The target is an antibiotic biosynthesis monooxygenase from Flavobacteriaceae.

Target sequence: MIQRIWHGYTAPENAEAYETLLKEDIMPGIANKQIPGYLGMQILRRVSEENQGEIEFITIMNFSKLEDIKGFVGKNYAMANLPEKAVKLMKRYDTQSQHYDIRDQQEY

Starting minibinder sequence: HLLPGNFSPEALQMIENPEAQADRIREYVEQGEVEEVLSLLEQLEEVSEDLYAFFRKFLAYAVAKVYGVADPDSADFNANELVDELEEAAEAAQ

Co-folded model of the target and the binder:
């Protein structure tokens, strides 16, 4: 199982709008495409008690195999794929996503 | 950041001020100059993968809007696939 991981950073005033966009539009919109080998998404927001001038978000997409990711975003699969309305909320963001093979997972 | 000596004036502007030049991508597309943008992207790829990826996205947004072929605000918008198709068409036109 391969994870596709991406980092984006909003100004604090855009964080709630971006989180809502992810939960209510992007995540269900991607699920509705029924992409072969797509297994789901986790949306992370960095826990911080400090005003840092930016709020970090991570998306973790799970796919059965790397070939399914190439089917989703094409041959240049490392390039980040964002809708324009998401880019408009970003202060900065990764232009590329990282891909990881899950080697182990345990629950306690 | 030092400027490379082999770049067109347009590519130099994209290197120096990428966010201001992102808005101009739509102007190129409206004028039918998609192949000119693709040529600029090739120059940028030699300098920075990040600049290449940045402007590739804005080309896809502009083409989607100007030609009405996709909704760039859609969660399922595939910018990479759209640009791959444009590159293939430009190669076939030679």
């Amino acid at each position: 199982m391969i994870q596709r991981i991406w980092h984006g950073y909003t100004a604090p005033e855009n964080a709630e709008a971006y989180e809502t966009l992810l939960k209510e539009d992007i995540m269900p919109g991607i699920a509705n495409k029924q992409i072969p080998g797509y297994l789901g998404m986790q949306i992370l927001r960095r826990v911080s008690e400090e005003n840092q001038g930016e709020i970090e978000f991570i998306t973790i997409m799970n796919f059965s195999k790397l070939e399914d990711i190439k089917g989703f975003v094409g041959k240049n699969y490392a390039m980040a794929n964002l809708p324009e309305k998401a880019v408009k909320l970003m202060k900065r963001y990764d232009t590329q996503s990282q891909h990881y093979d899950i080697r182990d997972q345990q629950e306690y | 950041h030092l400027l490379p000596g082999n770049f067109s004036p347009e590519a130099l502007q994209m290197i120096e001020n990428p966010e201001a030049q992102a808005d101009r991508i739509r102007e190129y597309v409206e004028q039918g100059e998609v192949e000119e943008v693709l040529s600029l992207l090739e120059q940028l790829e030699e300098v920075s993968e990040d600049l290449y990826a940045f402007f590739r996205k804005f080309l896809a947004y502009a083409v989607a809007k100007v030609y009405g072929v996709a909704d760039p605000d859609s969660a399922d918008f595939n910018a990479n696939e759209l640009v791959d198709e444009l590159e293939e068409a430009a190669e076939a036109a030679q």

All structures here are predictions, and each verdict on whether a change helps, harms or preserves binding comes from computation, not measurement.

## Trial 1: K57M

The binder change K57M is predicted to stabilize the complex greatly. The starting design cannot be placed on the target with confidence, whereas the variant can, with M57 in its fifth helix packing against Y93 on a target strand. Methionine is about as long and flexible as lysine but uncharged, which probably lets it settle against the aromatic ring without the cost of burying a charge. This variant becomes the reference, the best design so far, on which further changes are made.

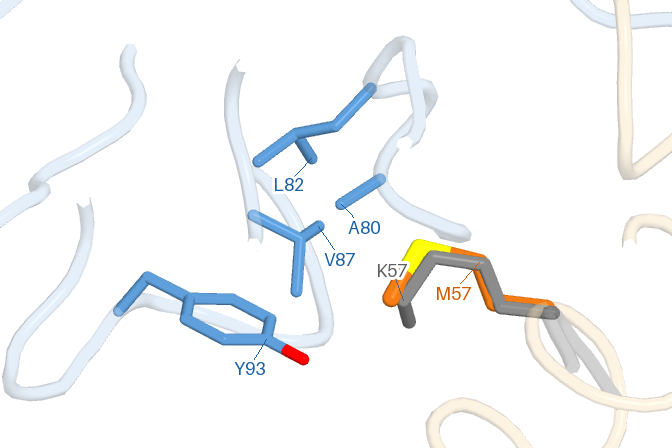
K57M near target A80, L82, V87 and Y93, with the old side chain in gray, the new one in orange and target residues in blue. Here and below, any dashes link polar atoms that lie close in one sampled model; the description keeps to bonds found in a majority of the models.

## Trial 2: D50E, D73N, A79V

With D50E, D73N and A79V together, predicted binding is weaker. Binder D50 hydrogen-bonds to target T95 and Q96, while the longer E50 only rests against T95. N73 removes a like-charge pairing with target E84 and keeps the bonds to K85, and V79 keeps the backbone bond to target N81. Binder N80 loses its packing on target M79. The lost bonds at position 50 are a plausible cause, though the changes cannot be separated. None is retained.

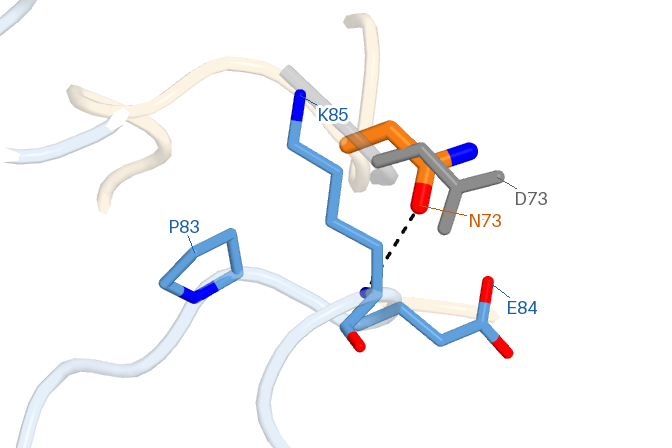
D73N beside target P83, E84 and K85.

## Trial 3: P72H

P72H makes the modelled interface deteriorate sharply. In the binder's loop, P72 forms a backbone-to-backbone hydrogen bond with target E84. Histidine keeps it and adds further bonding and packing with E84. Other contacts appear elsewhere, although binder N80 loses its bond to the backbone of target V73. The contacts thus explain the result poorly; proline's rigid ring may be needed to shape the loop. The reference keeps P72.

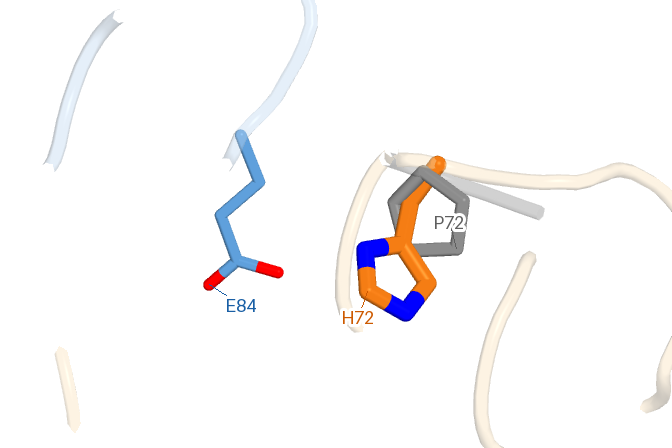
P72H next to target E84.

## Trial 4: F58L, Y61M, A75L

The combination of F58L, Y61M and A75L is far inferior by the score and is discarded. Binder Y61 hydrogen-bonds to the backbone of target L82 and packs on P83 and E84. M61, lacking a hydroxyl, only packs on E84 and V87. L58 gives up a marginal contact, while L75 extends its reach from target I26 to G29 and K33. Binder D76 gains a salt bridge to K33, but binder D50, N78 and N80 each lose hydrogen bonding, suggesting a disturbance that spreads beyond the changed sites.

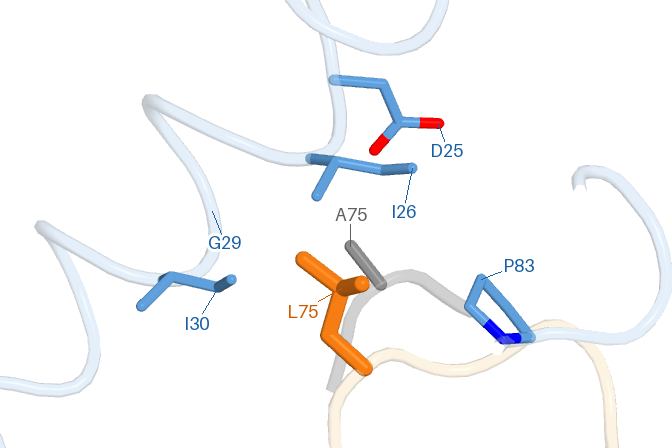
A75L among target D25, I26, G29, I30 and P83.

## Trial 5: F77L

F77L is predicted to destabilize the complex severely, and no reliable binding pose remains. Binder F77 bonds to target N81 through its backbone, which leucine could do equally well, so the contact does not account for the loss. The aromatic ring may instead support the conformation of the binder's loop. F77 stays.

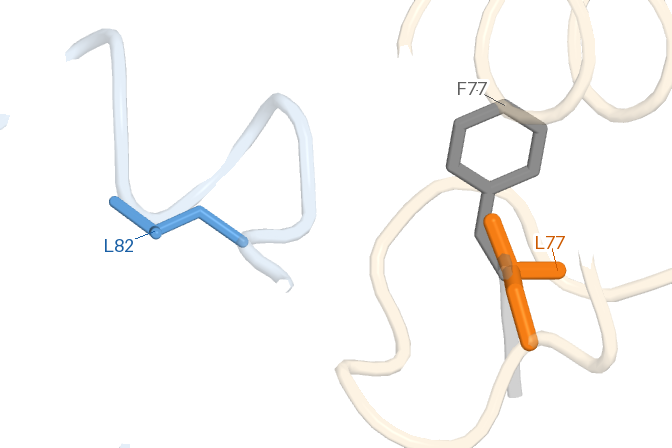
F77L near target L82.

## Trial 6: E49H, Y61K, P72T

After E49H, Y61K and P72T, predicted binding is much weaker, and the binder's placement becomes uncertain. Binder E49 only grazes target Q96, so the other changes are likelier suspects. Y61K puts a flexible, charged chain where a ring lay against target P83 and E84, and P72T removes the proline whose replacement was already costly on its own. The reference is unchanged.

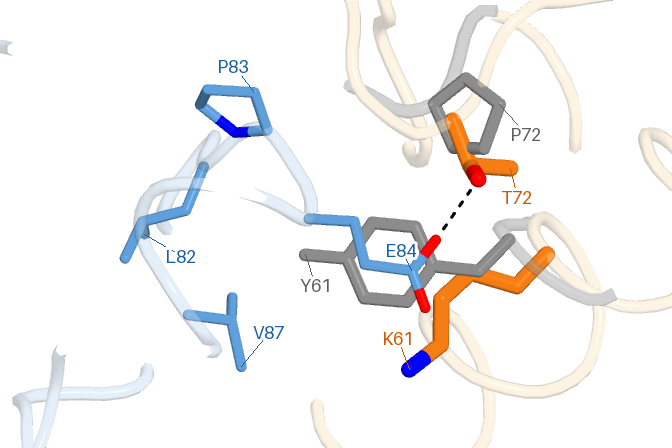
Y61K and P72T with target L82, P83, E84 and V87.

## Trial 7: D73V, S74K, N80F

D73V, S74K and N80F cause a large deterioration of the modelled interface, leaving no dependable pose. In the reference, binder D73 hydrogen-bonds with target K85, S74 brushes target P83, and N80 bonds to the backbone of target V73 and N76. Valine and phenylalanine side chains cannot form such hydrogen bonds, which may explain the loss, although no single change is isolated. All three are dropped.

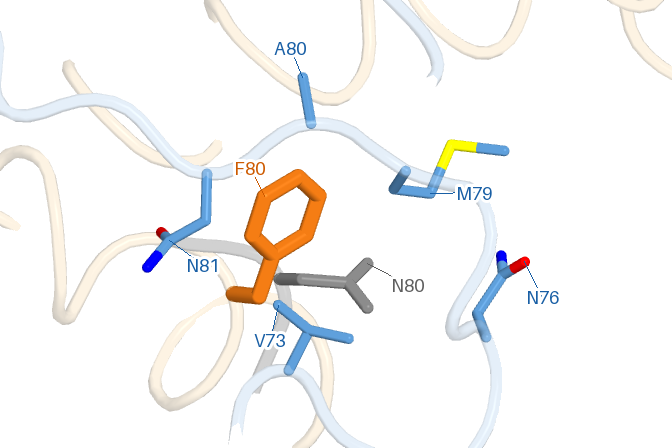
N80F, laid onto the reference pose, with target V73, N76, M79, A80 and N81.

## Trial 8: D50Y, M57E, A79E

The variant carrying D50Y, M57E and A79E is greatly inferior by the score and is set aside. It has no trustworthy pose. M57E returns a charge to the position facing target Y93, and the result resembles that of the starting lysine, consistent with a site that prefers a nonpolar side chain. However, D50Y also removes the carboxylate that bonds to target T95 and Q96, and A79E adds a charge beside target N81.

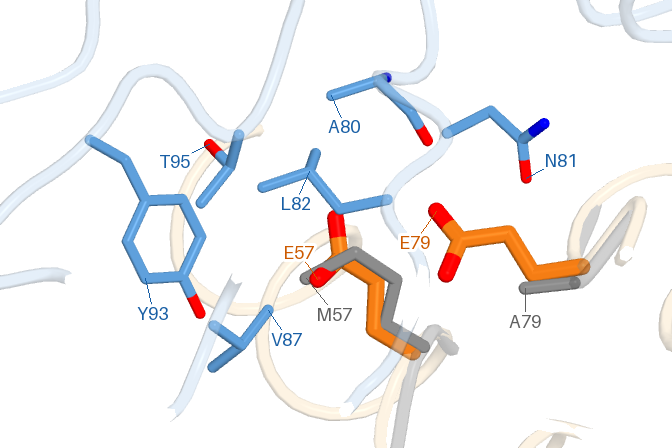
M57E and A79E, laid onto the reference pose, with target A80, N81, L82, V87, Y93 and T95.

## Trial 9: R56L

With R56L, predicted binding weakens. Binder R56 makes only glancing contact with target N76 and M79, and the shorter leucine has no consistent contact at all. So small a difference explains little, although arginine's reach or charge may be useful here. The reference retains R56.

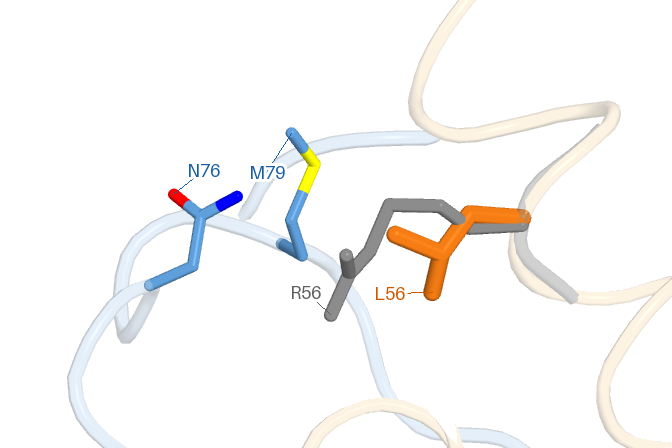
R56L near target N76 and M79.

## Trial 10: A79S

A79S leaves predicted binding essentially unchanged. Alanine and serine, at this position in the binder's sixth helix, both hydrogen-bond to target N81 through the backbone. The added hydroxyl finds no partner on the target, which fits the neutral result. The change is not adopted.

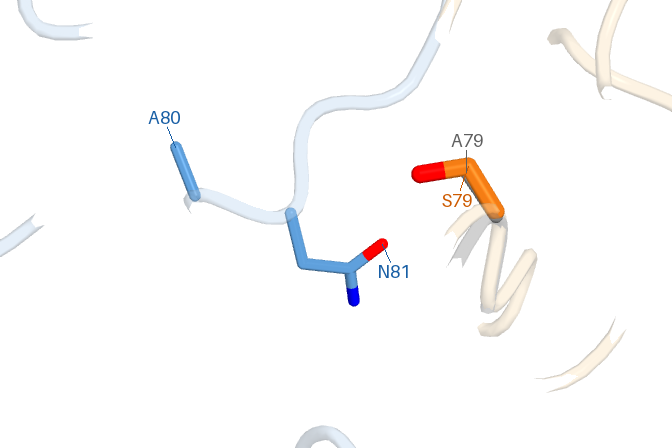
A79S beside target A80 and N81.

## Trial 11: N80A

N80A is predicted to destabilize the complex strongly. Binder N80 hydrogen-bonds to the backbone of target V73 and N76 and packs on M79, whereas alanine hardly reaches V73 and N81. Because this change stands alone, it is good evidence that the asparagine matters, probably because its amide satisfies exposed backbone groups on the target. N80 is kept.

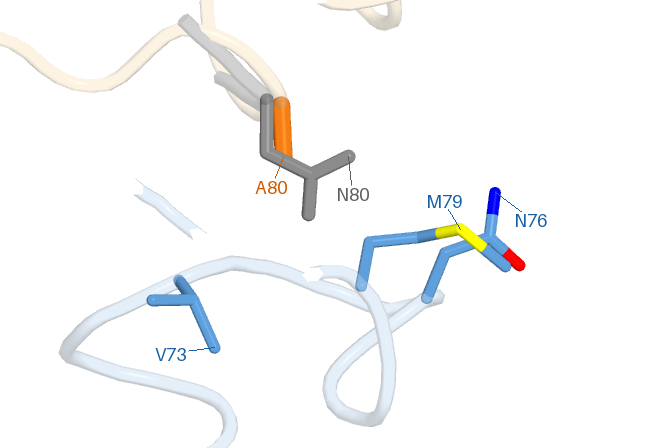
N80A with target V73, N76 and M79.

## Trial 12: D50E, R56K, K65D

Under D50E, R56K and K65D, the modelled interface deteriorates greatly. E50 again fails to reproduce the hydrogen bonds of binder D50 to target T95 and Q96. K65D removes a salt bridge to target E84 and puts a negative charge in its place. These losses seem to outweigh the new packing of binder K56 on target M79 and binder Y61 on target V87, and a salt bridge from binder D76 to target K33. The reference stands.

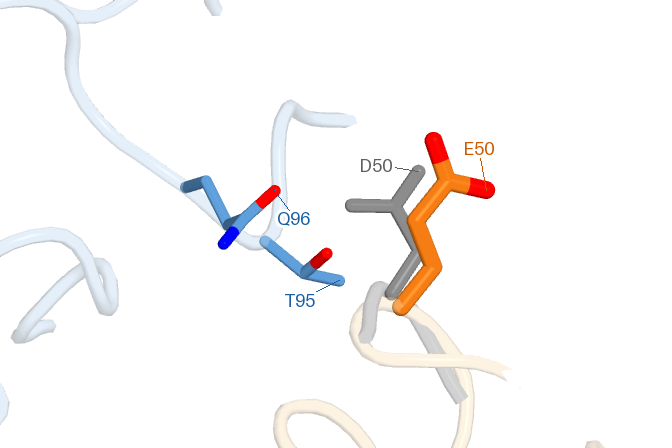
D50E facing target T95 and Q96.

## Trial 13: D73Y

D73Y is inferior by the score and is not carried forward. Binder D73 lies near the like charge of target E84 but hydrogen-bonds with K85. Tyrosine removes the charge and packs on target E84, K85 and K88, at the expense of those bonds. They appear to be worth more than the added packing and the relief of repulsion.

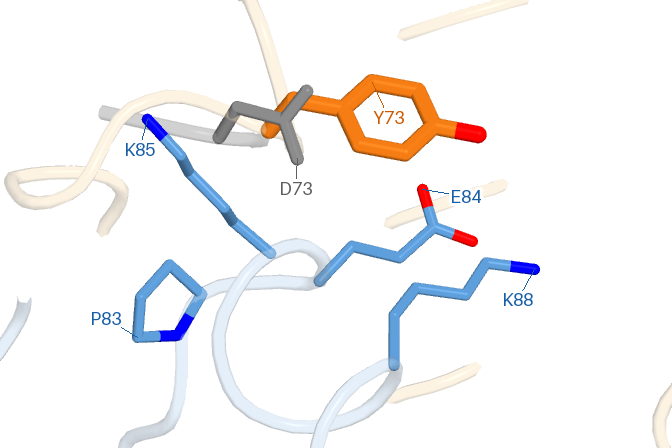
D73Y with target P83, E84, K85 and K88.

## Trial 14: A53T, R56I, F58W

A53T, R56I and F58W together give much weaker predicted binding. Binder T53 packs on target M79 and T95 just as alanine does, I56 packs on M79, and W58 remains as marginal a contact as phenylalanine. The hydrogen bond to target Q96 passes from binder D50 to E49. These modest shifts do not explain so large a loss, though β-branched threonine and isoleucine tend to be unfavorable in a helix. None of the changes is kept.

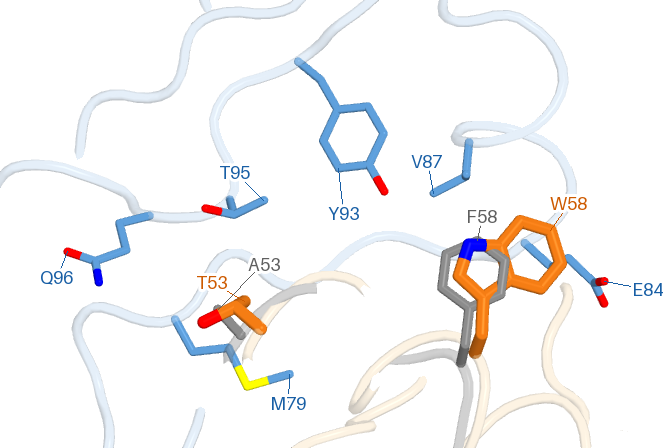
A53T and F58W with target M79, E84, V87, Y93, T95 and Q96.

## Trial 15: A79I

With A79I, the modelled interface improves. Binder I79 preserves the backbone hydrogen bond to target N81 and also packs against that residue. Serine, and valine in an earlier combination, made only the backbone bond, so isoleucine's greater nonpolar reach is the likely benefit. This variant becomes the reference.

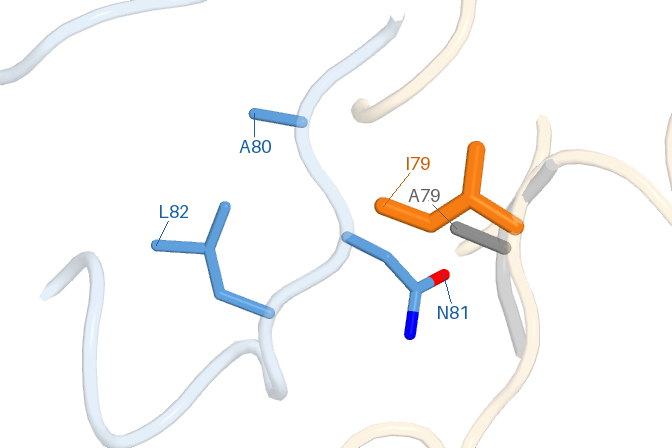
A79I beside target A80, N81 and L82.

## Trial 16: K65P

K65P is predicted to destabilize the complex drastically, and the binder can no longer be positioned reliably. The change eliminates the salt bridge from binder K65 to target E84. Proline also lacks the backbone amide hydrogen that a helix needs, so it may distort the fifth helix. Either effect could be responsible, and K65 remains.

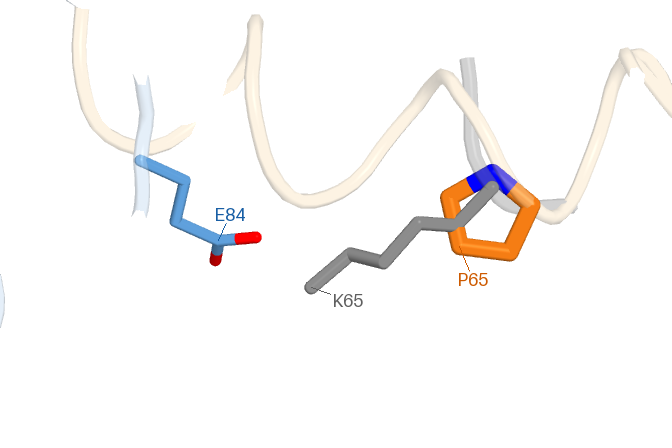
K65P, laid onto the reference pose, near target E84.

## Trial 17: E49T, A53F, D76E

For E49T, A53F and D76E, predicted binding is stronger. Binder A53 packs on target M79 and T95, while F53 spreads across target N76, A78, M79 and Q96. T49 retreats from M79 and only skims Q96, and E76 adds a backbone hydrogen bond to its packing on target K33. Binder R56, M57 and I79 now pack on target M79, as binder Y52 withdraws. Better enclosure of that methionine is an attractive explanation, but the credit belongs to the set. All three changes enter the reference.

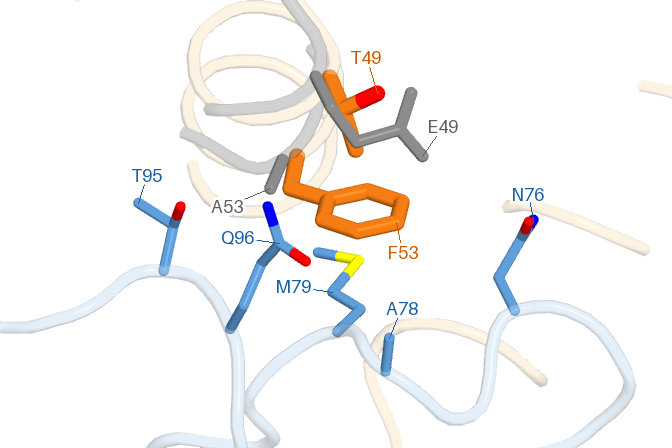
A53F and E49T with target N76, A78, M79, T95 and Q96.

## Trial 18: F54V, K65Q, E76D

The variant with F54V, K65Q and E76D is far inferior by the score. Binder V54 scarcely reaches target T95, on which phenylalanine packs. Q65 reduces the salt bridge with target E84 to a hydrogen bond, and D76 loses the backbone bond to target K33. Binder F53 also leaves target A78, and M57 leaves target M79 and L82. The damage may be cumulative, and the reference is retained.

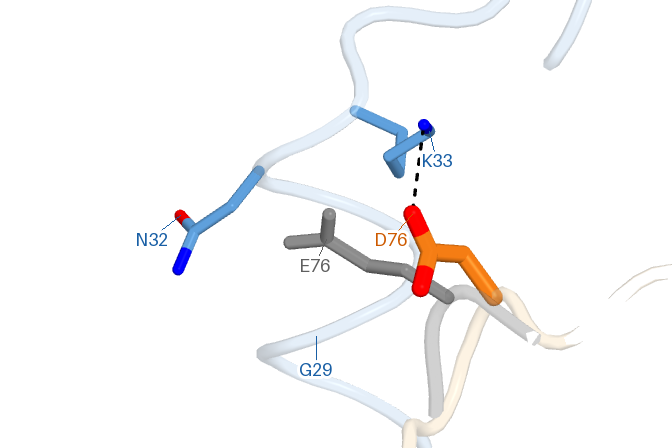
E76D near target G29, N32 and K33.

## Trial 19: A75G

A75G has no appreciable effect on predicted binding. Binder A75 packs on target I26 and G29; glycine gives this up but forms a backbone hydrogen bond to target D25. Binder E76 and I79 gain packing on target G29 and L82, respectively, while binder F54 loses its hold on target T95. The gains and losses appear to balance, and A75 stays.

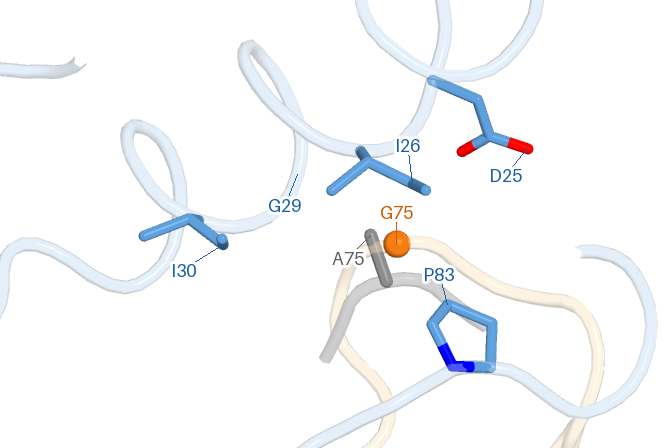
A75G among target D25, I26, G29, I30 and P83.

## The resulting design

The best design is that of trial 17, carrying E49T, A53F, K57M, D76E and A79I. It is far superior to the start by the score, and its interface is predicted with confidence.

Final sequence: HLLPGNFSPEALQMIENPEAQADRIREYVEQGEVEEVLSLLEQLEEVSTDLYFFFRMFLAYAVAKVYGVADPDSAEFNINELVDELEEAAEAAQ

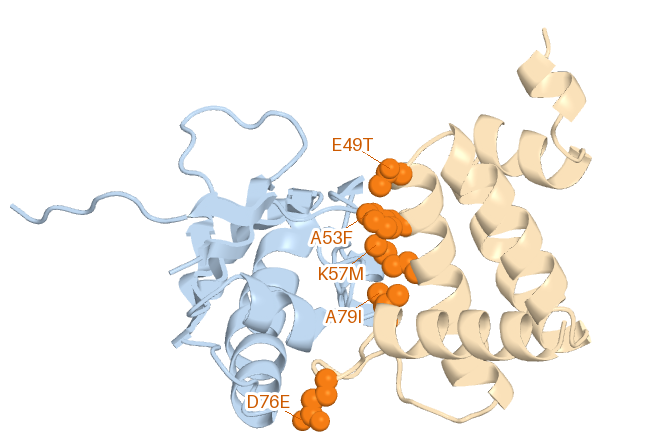
The whole final complex, with the target in pale blue, the binder in pale orange and side chains that differ from the start as orange spheres.

## What this target wants

The predictions favor nonpolar packing around target M79, L82 and Y93. Methionine at binder position 57 is the clearest gain, and isoleucine at 79 adds packing on target N81 and M79. Phenylalanine at 53 covers the neighboring target loop, although it was tested only alongside T49 and E76.

Around this patch, the predictions favor well-placed polar groups. Binder N80 bonds to the backbone of target V73 and N76, and binder D73 bonds with target K85; replacing either alone weakens predicted binding. Less isolated evidence supports a short carboxylate at binder position 50 for target T95 and Q96, tyrosine at 61 for target L82 through E84, and a positive charge at 65 opposite E84. Binder P72, F77 and R56 are also worth keeping, though their contacts do not fully explain why. Position 75 accepts alanine or glycine.

The predictions argue against a charge at binder position 57, proline at 65, disturbing the loop residues P72 and F77, and trading established hydrogen bonds for bulk. Additional contacts alone do not ensure stronger predicted binding; the favored changes add packing while leaving the main polar contacts in place.